Biochemist: The target is the immunity protein Imm6 from Bacillota: MNQFDNLSVDAKVTYLLSLTELIISNISNSEGYDVAVESIEKCWEWVKFKNIEPHNLYHYLENMDENDVMTYMQIEDDKKRESVWICIGNALAYTIWEAYQYNKEKYLPQTIESVDYNTIESFITNFDQVYLDNVLADKLLNYLEIKYSKDSNEQVDINLIKTYIIEIVEK

The starting minibinder is: MKRLLKLYALYPQILKIIEKVLKKFPKSGDAEIFLYEVEDVVEDAEKKPLSFFEVLAAVKKKYRNILKKKKKKKK

Predicted structure:
């Protein structure tokens, strides 16, 4: 069992979202940037309040208007920016999967039903292609495992985690 | 979650896209090329740590490209 699997649900999602925020500005000039930002903001809202229906999160990943992360990733023509989109898509897909589990829903969209270990492994691989400080993700993972393991009763303090990230980025 | 369920989830969504191509391009060499391209994507997914989201996006990209070819009728 790897360290990620040992995190609480909220810590797992917080880990992915926090790392995504470090690299999302790389696509600030790409088509669909506003959708990417909004999707991540909605994922944070779900972590904090558990108040968003999973199908409303799923709408950001795939929708009939093709105004979604799936589509904007397909049309991205830069390898670095494509890796950012892959991170966003995997973080979003994982959050949606957890949201369906939280609601104890029996039937998931196939794209979400297929979320597995490769979702996380692909996220990390692509994050490392964009963010050149390759120890930051490990430091954050260690911090979260100590404080927010799945055996912990601690509620995730997102502001404290963001403060920790700022400290390890600035040194 | 393990491998067998992942394979079945992969095939149904991709099969629907293949169905659309076969309806739009009956008896077409372009449809055959598309099928080879999809097979390549699926084979790559067995060798790399690709999420299903990425595999589906790659197949949809191939579908988008064949639709562009249909619009360019020069003959």
């Amino acid at each position: 069992m790897n360290q990620f699997d040992n995190l609480s649900v909220d810590a797992k999602v917080t880990y992915l979202l926090s790392l995504t925020e470090l690299i999302i500005s790389n696509i600030s000039n790409s088509e669909g940037y506003d959708v990417a930002v909004e999707s991540i903001e909605k994922c944070w809202e779900w972590v904090k309040f558990k108040n968003i229906e999973p199908h409303n999160l799923y709408h950001y990943l795939e929708n009939m208007d093709e105004n979604d992360v799936m589509t904007y990733m397909q049309i991205e023509d830069d390898k670095k920016r494509e890796s950012v989109w892959i991170c966003i898509g995997n973080a979003l897909a994982y959050t949606i999967w957890e949201a369906y589990q939280y609601n104890k829903e029996k039937y998931l969209p196939q794209t979400i039903e297929s979320v597995d270990y490769n979702t996380i492994e692909s996220f990390i691989t692509n994050f490392d292609q964009v963010y050149l400080d390759n120890v930051l993700a490990d430091k954050l993972l260690n911090y979260l495992e100590i404080k927010y393991s799945k055996d912990s009763n601690e509620q995730v303090d997102i502001n404290l985690i963001k403060t920790y990230i700022i400290e390890i980025v600035e040194k | 979650m393990k491998r067998l369920l992942k394979l079945y989830a992969l095939y149904p969504q991709i099969l629907k896209i293949i169905e659309k191509v076969l309806k739009k391009f009956p008896k077409s060499g372009d449809a055959e090329i598309f099928l080879y391209e999809v097979e390549d994507v699926v084979e790559d997914a067995e060798k790399k740590p690709l999420s299903f989201f990425e595999v589906l996006a790659a197949v949809k990209k191939k579908y988008r490209n064949i639709l562009k070819k249909k619009k360019k009728k020069k003959k």

Structural biologist: All the structures here are predicted, and each mutation's effect comes from comparing computed interface scores, with nothing measured.

Biochemist: What happens with A9Y+S51Y in the binder?

Structural biologist: That mutant is far inferior by the score. A9, in helix 1, has no steady contact with the target, whereas the loop residue S51 hydrogen-bonds to target N90 and rests against T119. With the tyrosines in, the model cannot place the binder reliably. A bulky ring may not fit where the serine sits, but either mutation could be responsible.

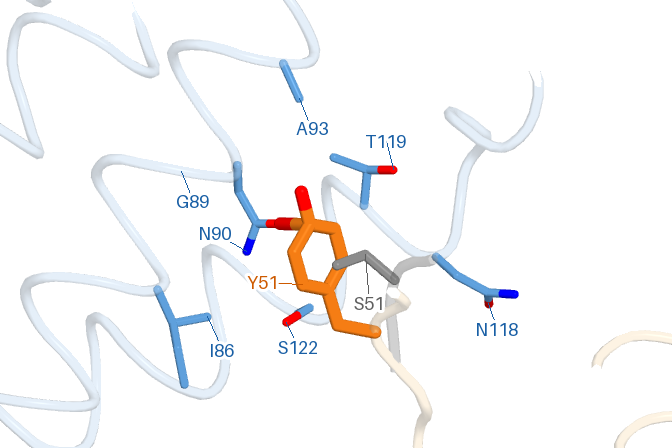
S51Y near target N90, T119 and S122, with the old side chain gray, the new one orange and target residues blue. In every panel, a dashed line is a polar contact in that particular model; the discussion ignores those that don't recur across predictions.

Biochemist: And L50M, in the same loop?

Structural biologist: By the score it is superior, and it becomes the parent sequence. The backbone of L50 hydrogen-bonds to target N118, while M50 only grazes N118 and S122. Meanwhile, binder E54 gains a hydrogen bond to target N90. The more flexible methionine may let the neighboring residues settle differently, since its own contacts hardly explain the gain.

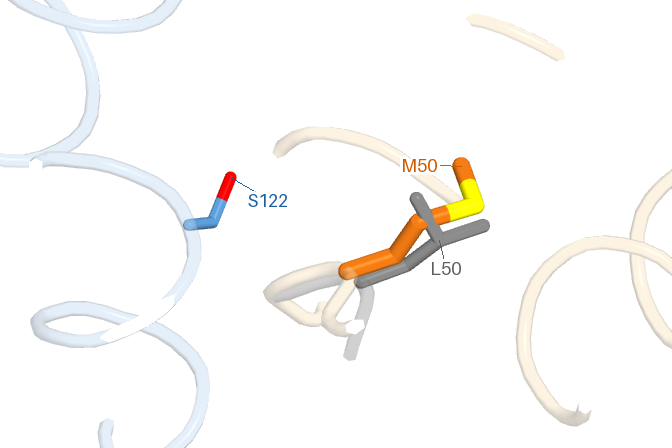
L50M beside target S122.

Biochemist: What does K27G do?

Structural biologist: The score is essentially unchanged, so the parent sequence stays. Neither lysine nor glycine at this loop position makes steady contact with the target, and the side chain appears dispensable.

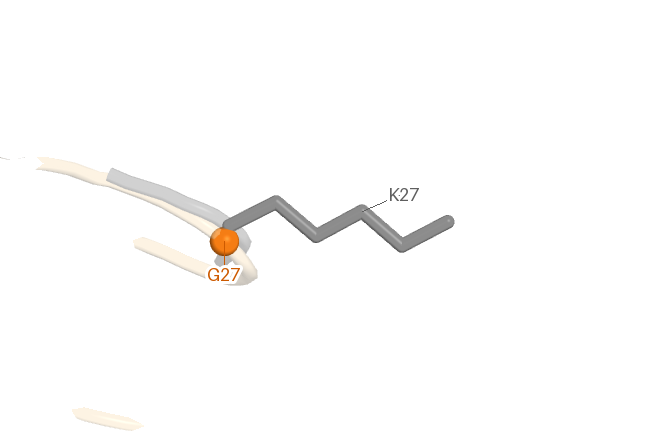
K27G, with no target residue close enough to draw.

Biochemist: How does S51P fare?

Structural biologist: It is far inferior by the score. Proline lies against target T119 and S122 but has no hydroxyl to hydrogen-bond with N90. Nearby, binder P49 loses its packing with target E121, F52 with S114, and F53 with L61. New contacts, from binder F53 to target N90 and from L10 to Q110, do not compensate. I infer that this site suits a small hydrogen-bonding residue, and proline's rigid backbone may also disturb the approach to helix 4.

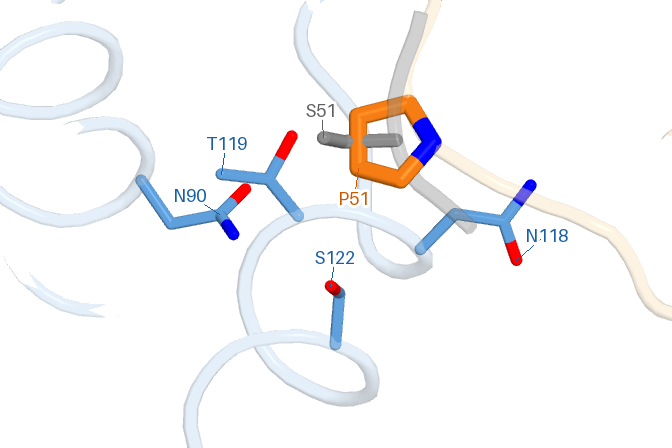
S51P among target N90, N118, T119 and S122.

Biochemist: What about L5E+Y11E+P12E?

Structural biologist: It ties with the parent sequence by the score and is not kept. Position 5, in helix 1, makes no steady target contact either way. Binder Y11, in a loop, and P12, in helix 2, both lean on target Q110. In the mutant, E11 hydrogen-bonds to target S114 and E12 just brushes Q110, so a polar contact may be offsetting lost packing.

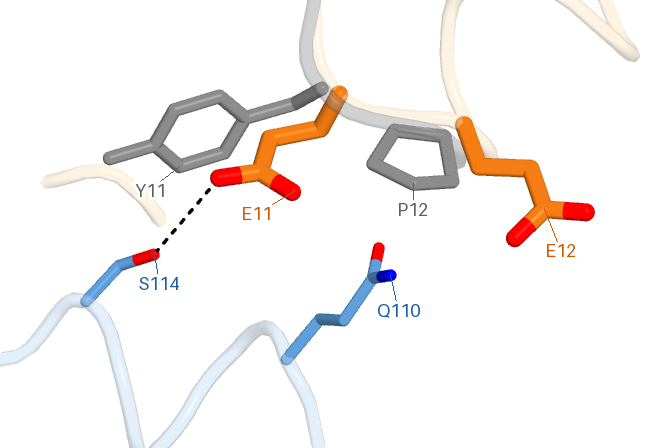
Y11E+P12E near target Q110 and S114.

Biochemist: What comes of R64H?

Structural biologist: The score rates it far inferior. R64, in helix 4, hydrogen-bonds to target Q74, which the shorter histidine scarcely reaches. Binder E54 also loses its bond to target N90, although K60 gains packing with Q74 and L10 a backbone bond to Q110. Arginine's reach and hydrogen-bond donors probably matter here, and its positive charge should suit the nearby target E66.

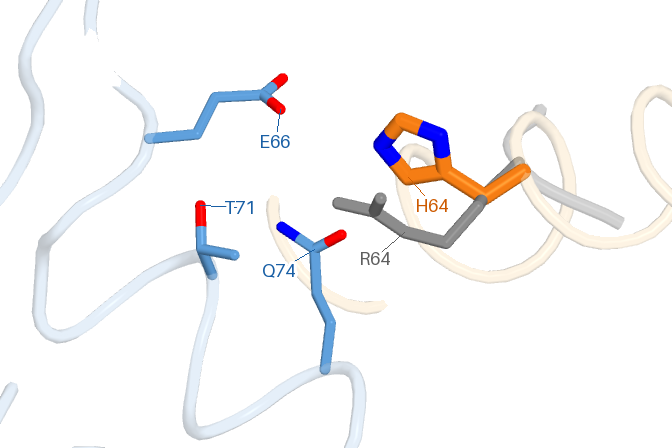
R64H with target E66, T71 and Q74.

Biochemist: And Y11E+Q13T+K60Q together?

Structural biologist: They come out about level by the score, so none is carried forward. Binder E11 replaces packing with hydrogen bonds to target Q110 and S114. In helix 2, Q13 hydrogen-bonds to target Q110 and T111, whereas the shorter threonine only skims Q110. In helix 4, position 60 trades a salt bridge with target E62 for a hydrogen bond to Q74. Binder E54 loses its bond to N90. Gains and losses may be canceling.

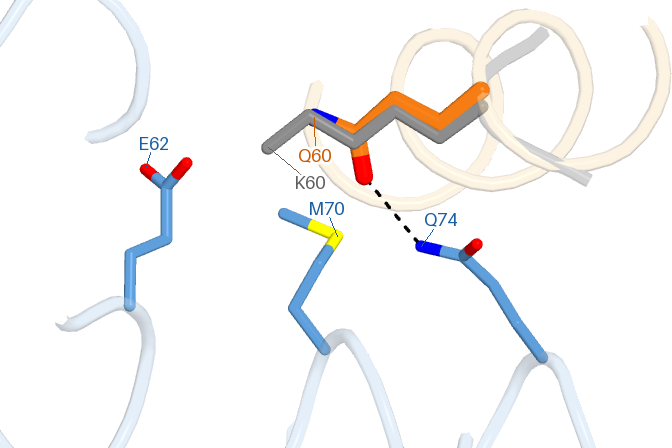
K60Q near target E62, M70 and Q74.

Biochemist: How does Y11H+P12D compare?

Structural biologist: By the score it makes little difference, and the parent sequence stands. Both positions give up their packing against target Q110, with H11 hydrogen-bonding to S114 and D12 keeping only a faint touch. Binder K61 also comes to rest against target Q74. This polar patch seems to accept several kinds of side chain.

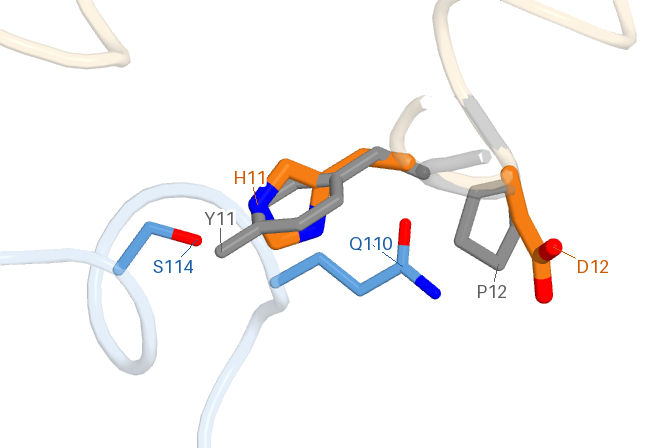
Y11H+P12D beside target Q110 and S114.

Biochemist: What is the effect of E54A+L56I?

Structural biologist: The pair is far inferior by the score. In helix 4 of the parent sequence, E54 lies against target I86 and hydrogen-bonds to N90 and S122, while L56 packs against target M70. The mutant has no dependable predicted placement. Alanine cannot make glutamate's side-chain bonds, and isoleucine branches closer to the backbone than leucine, which could spoil the fit. I cannot separate their effects.

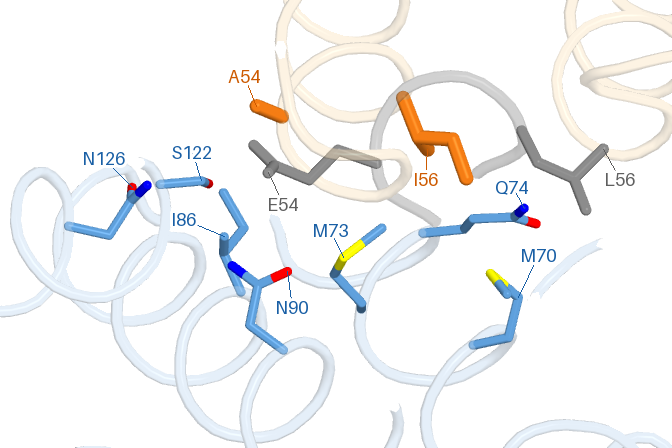
E54A+L56I with target residues including M70, I86, N90 and S122.

Biochemist: What about F53H?

Structural biologist: It is comparable by the score and is not adopted. F53, in helix 4, sits in a largely nonpolar pocket of target L61, M70, M73 and G89. Histidine keeps L61 and M70 and picks up T111. Binder A57, K60 and K61 gain contacts with target M73, Q74 and E76, respectively, while P12 loses Q110 and E54 its bond to N90. A smaller, more polar ring seems tolerable, perhaps because the helix adjusts around it.

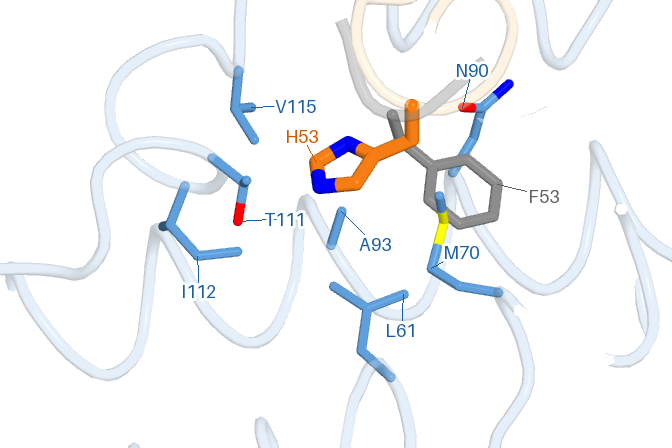
F53H among target residues including L61, M70 and T111.

Biochemist: How does Y36E+K60E turn out?

Structural biologist: This mutant is superior by the score and takes over as the parent sequence. Position 36, in helix 3, has no steady target contact before or after. Position 60 loses its salt bridge and puts a negative charge near target E62, normally unfavorable, but it hydrogen-bonds to Q74. Binder K61 gains packing with Q74 too, while P12 loses Q110 and E54 its bond to N90. Engaging Q74 may help, yet Q60 did so in a mutant with no net gain, and Y36E could contribute indirectly.

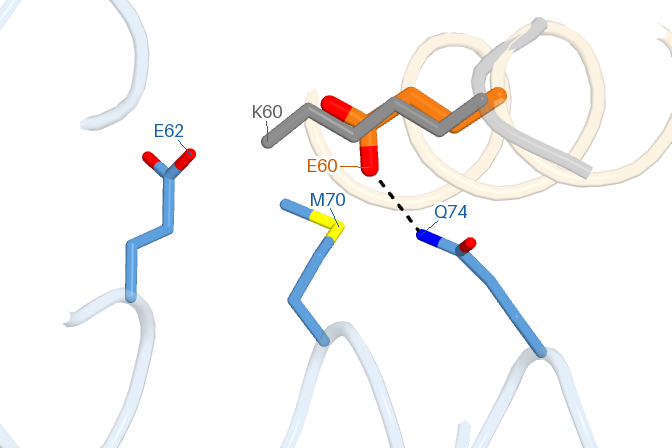
K60E near target E62, M70 and Q74.

Biochemist: And N65R?

Structural biologist: It is inferior by the score, so the parent sequence is retained. Neither residue at this helix 4 position contacts the target steadily, and binder P12 even regains its packing with target Q110. The contacts do not explain the decline.

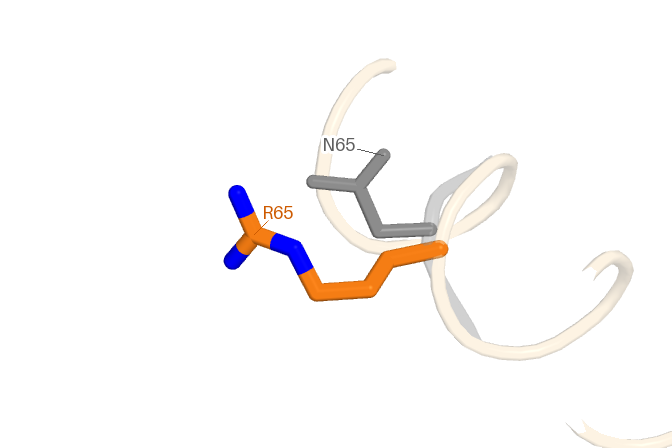
N65R, with no target residue near enough to show.

Biochemist: What happens with K2Y+Q13E+F53L?

Structural biologist: The score ranks it superior, making it the new parent sequence. Position 2, in helix 1, remains without steady target contact. Q13 by now only grazes target S114, whereas E13 packs against Q110. L53 keeps phenylalanine's contacts with target M70, M73 and G89, though not L61. Binder A57 now meets target M73, Y11 hydrogen-bonds to D116 and N118, and E60 is no longer close to the like-charged E62. A compact nonpolar residue at 53 may seat the helix better, but the credit belongs to the mutations as a group.

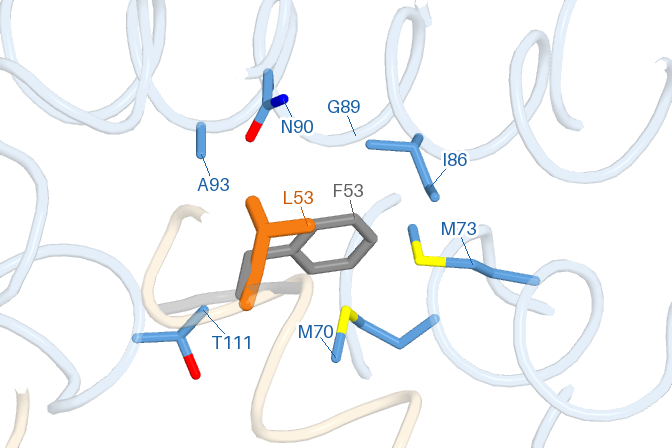
F53L among target residues including M70, M73 and G89.

Biochemist: What does P26G do?

Structural biologist: It proves inferior by the score and is dropped. This loop position has no steady target contact with either residue, yet binder Y11 loses its hydrogen bonds to target D116 and N118. Replacing rigid proline with flexible glycine may loosen the fold that positions Y11.

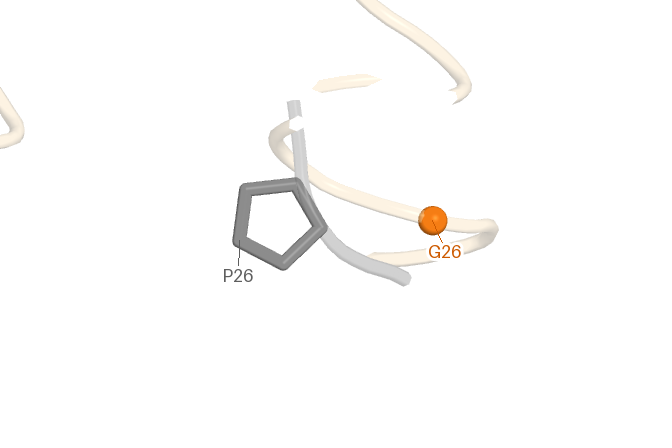
P26G, with no target residue within drawing range.

Biochemist: And M1S+E19D+V42L?

Structural biologist: That combination is inferior by the score, leaving the parent sequence in place. The positions lie at the N terminus, in helix 2 and in helix 3, and none contacts the target steadily before or after. Again binder Y11 loses its bonds to target D116 and N118. An indirect shift in the fold is plausible, though I cannot assign it to one mutation.

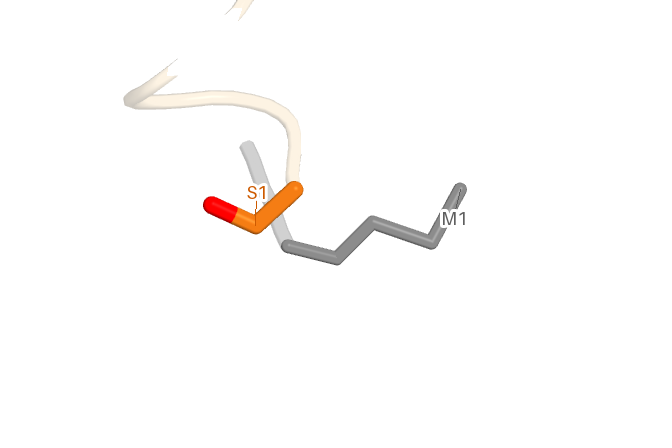
M1S, with the old binder laid onto the new pose and no target residue close enough to draw.

Biochemist: Which design is best overall?

Structural biologist: The one carrying K2Y+Q13E+Y36E+L50M+F53L+K60E. It is far superior to the start by the score, and its interface is predicted with confidence.

Its sequence is: MYRLLKLYALYPEILKIIEKVLKKFPKSGDAEIFLEEVEDVVEDAEKKPMSFLEVLAAVEKKYRNILKKKKKKKK

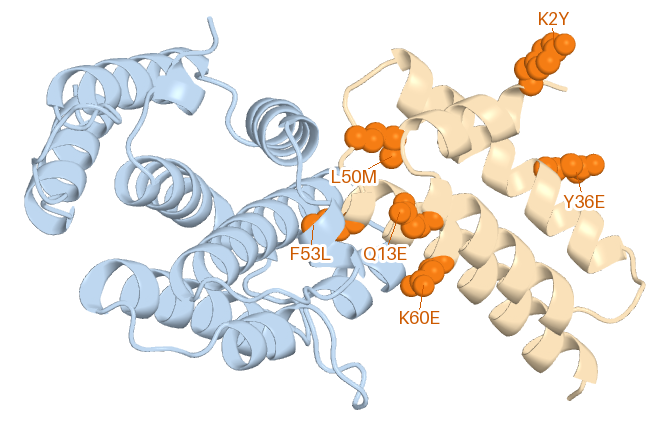
The final complex, with the target pale blue, the binder pale orange and side chains that differ from the start as orange spheres.

Biochemist: So what does Imm6 want from a binder?

Structural biologist: The predictions favor an interface built on helix 4 and the loop before it. At its center, binder L53, L56 and A57 present nonpolar side chains to target M70 and M73, while F52 covers Q110, T111 and S114. Position 53 need not be aromatic. On the flank, binder P49 meets target E121, a small hydrogen-bonding S51 serves N90, and E54 reaches I86 and S122.

Farther along, long polar side chains at binder E60, K61 and R64 gather around target Q74, with K61 forming a salt bridge to E82 and R64 to E66. Binder positions 11 to 13 are more permissive, though in the best design Y11 hydrogen-bonds to target D116 and N118, and E13 rests on Q110.

The predictions argue against proline at 51, histidine at 64, and the combinations A9Y+S51Y and E54A+L56I. They also favor keeping P26 and N65, since even positions without steady target contact can affect predicted binding.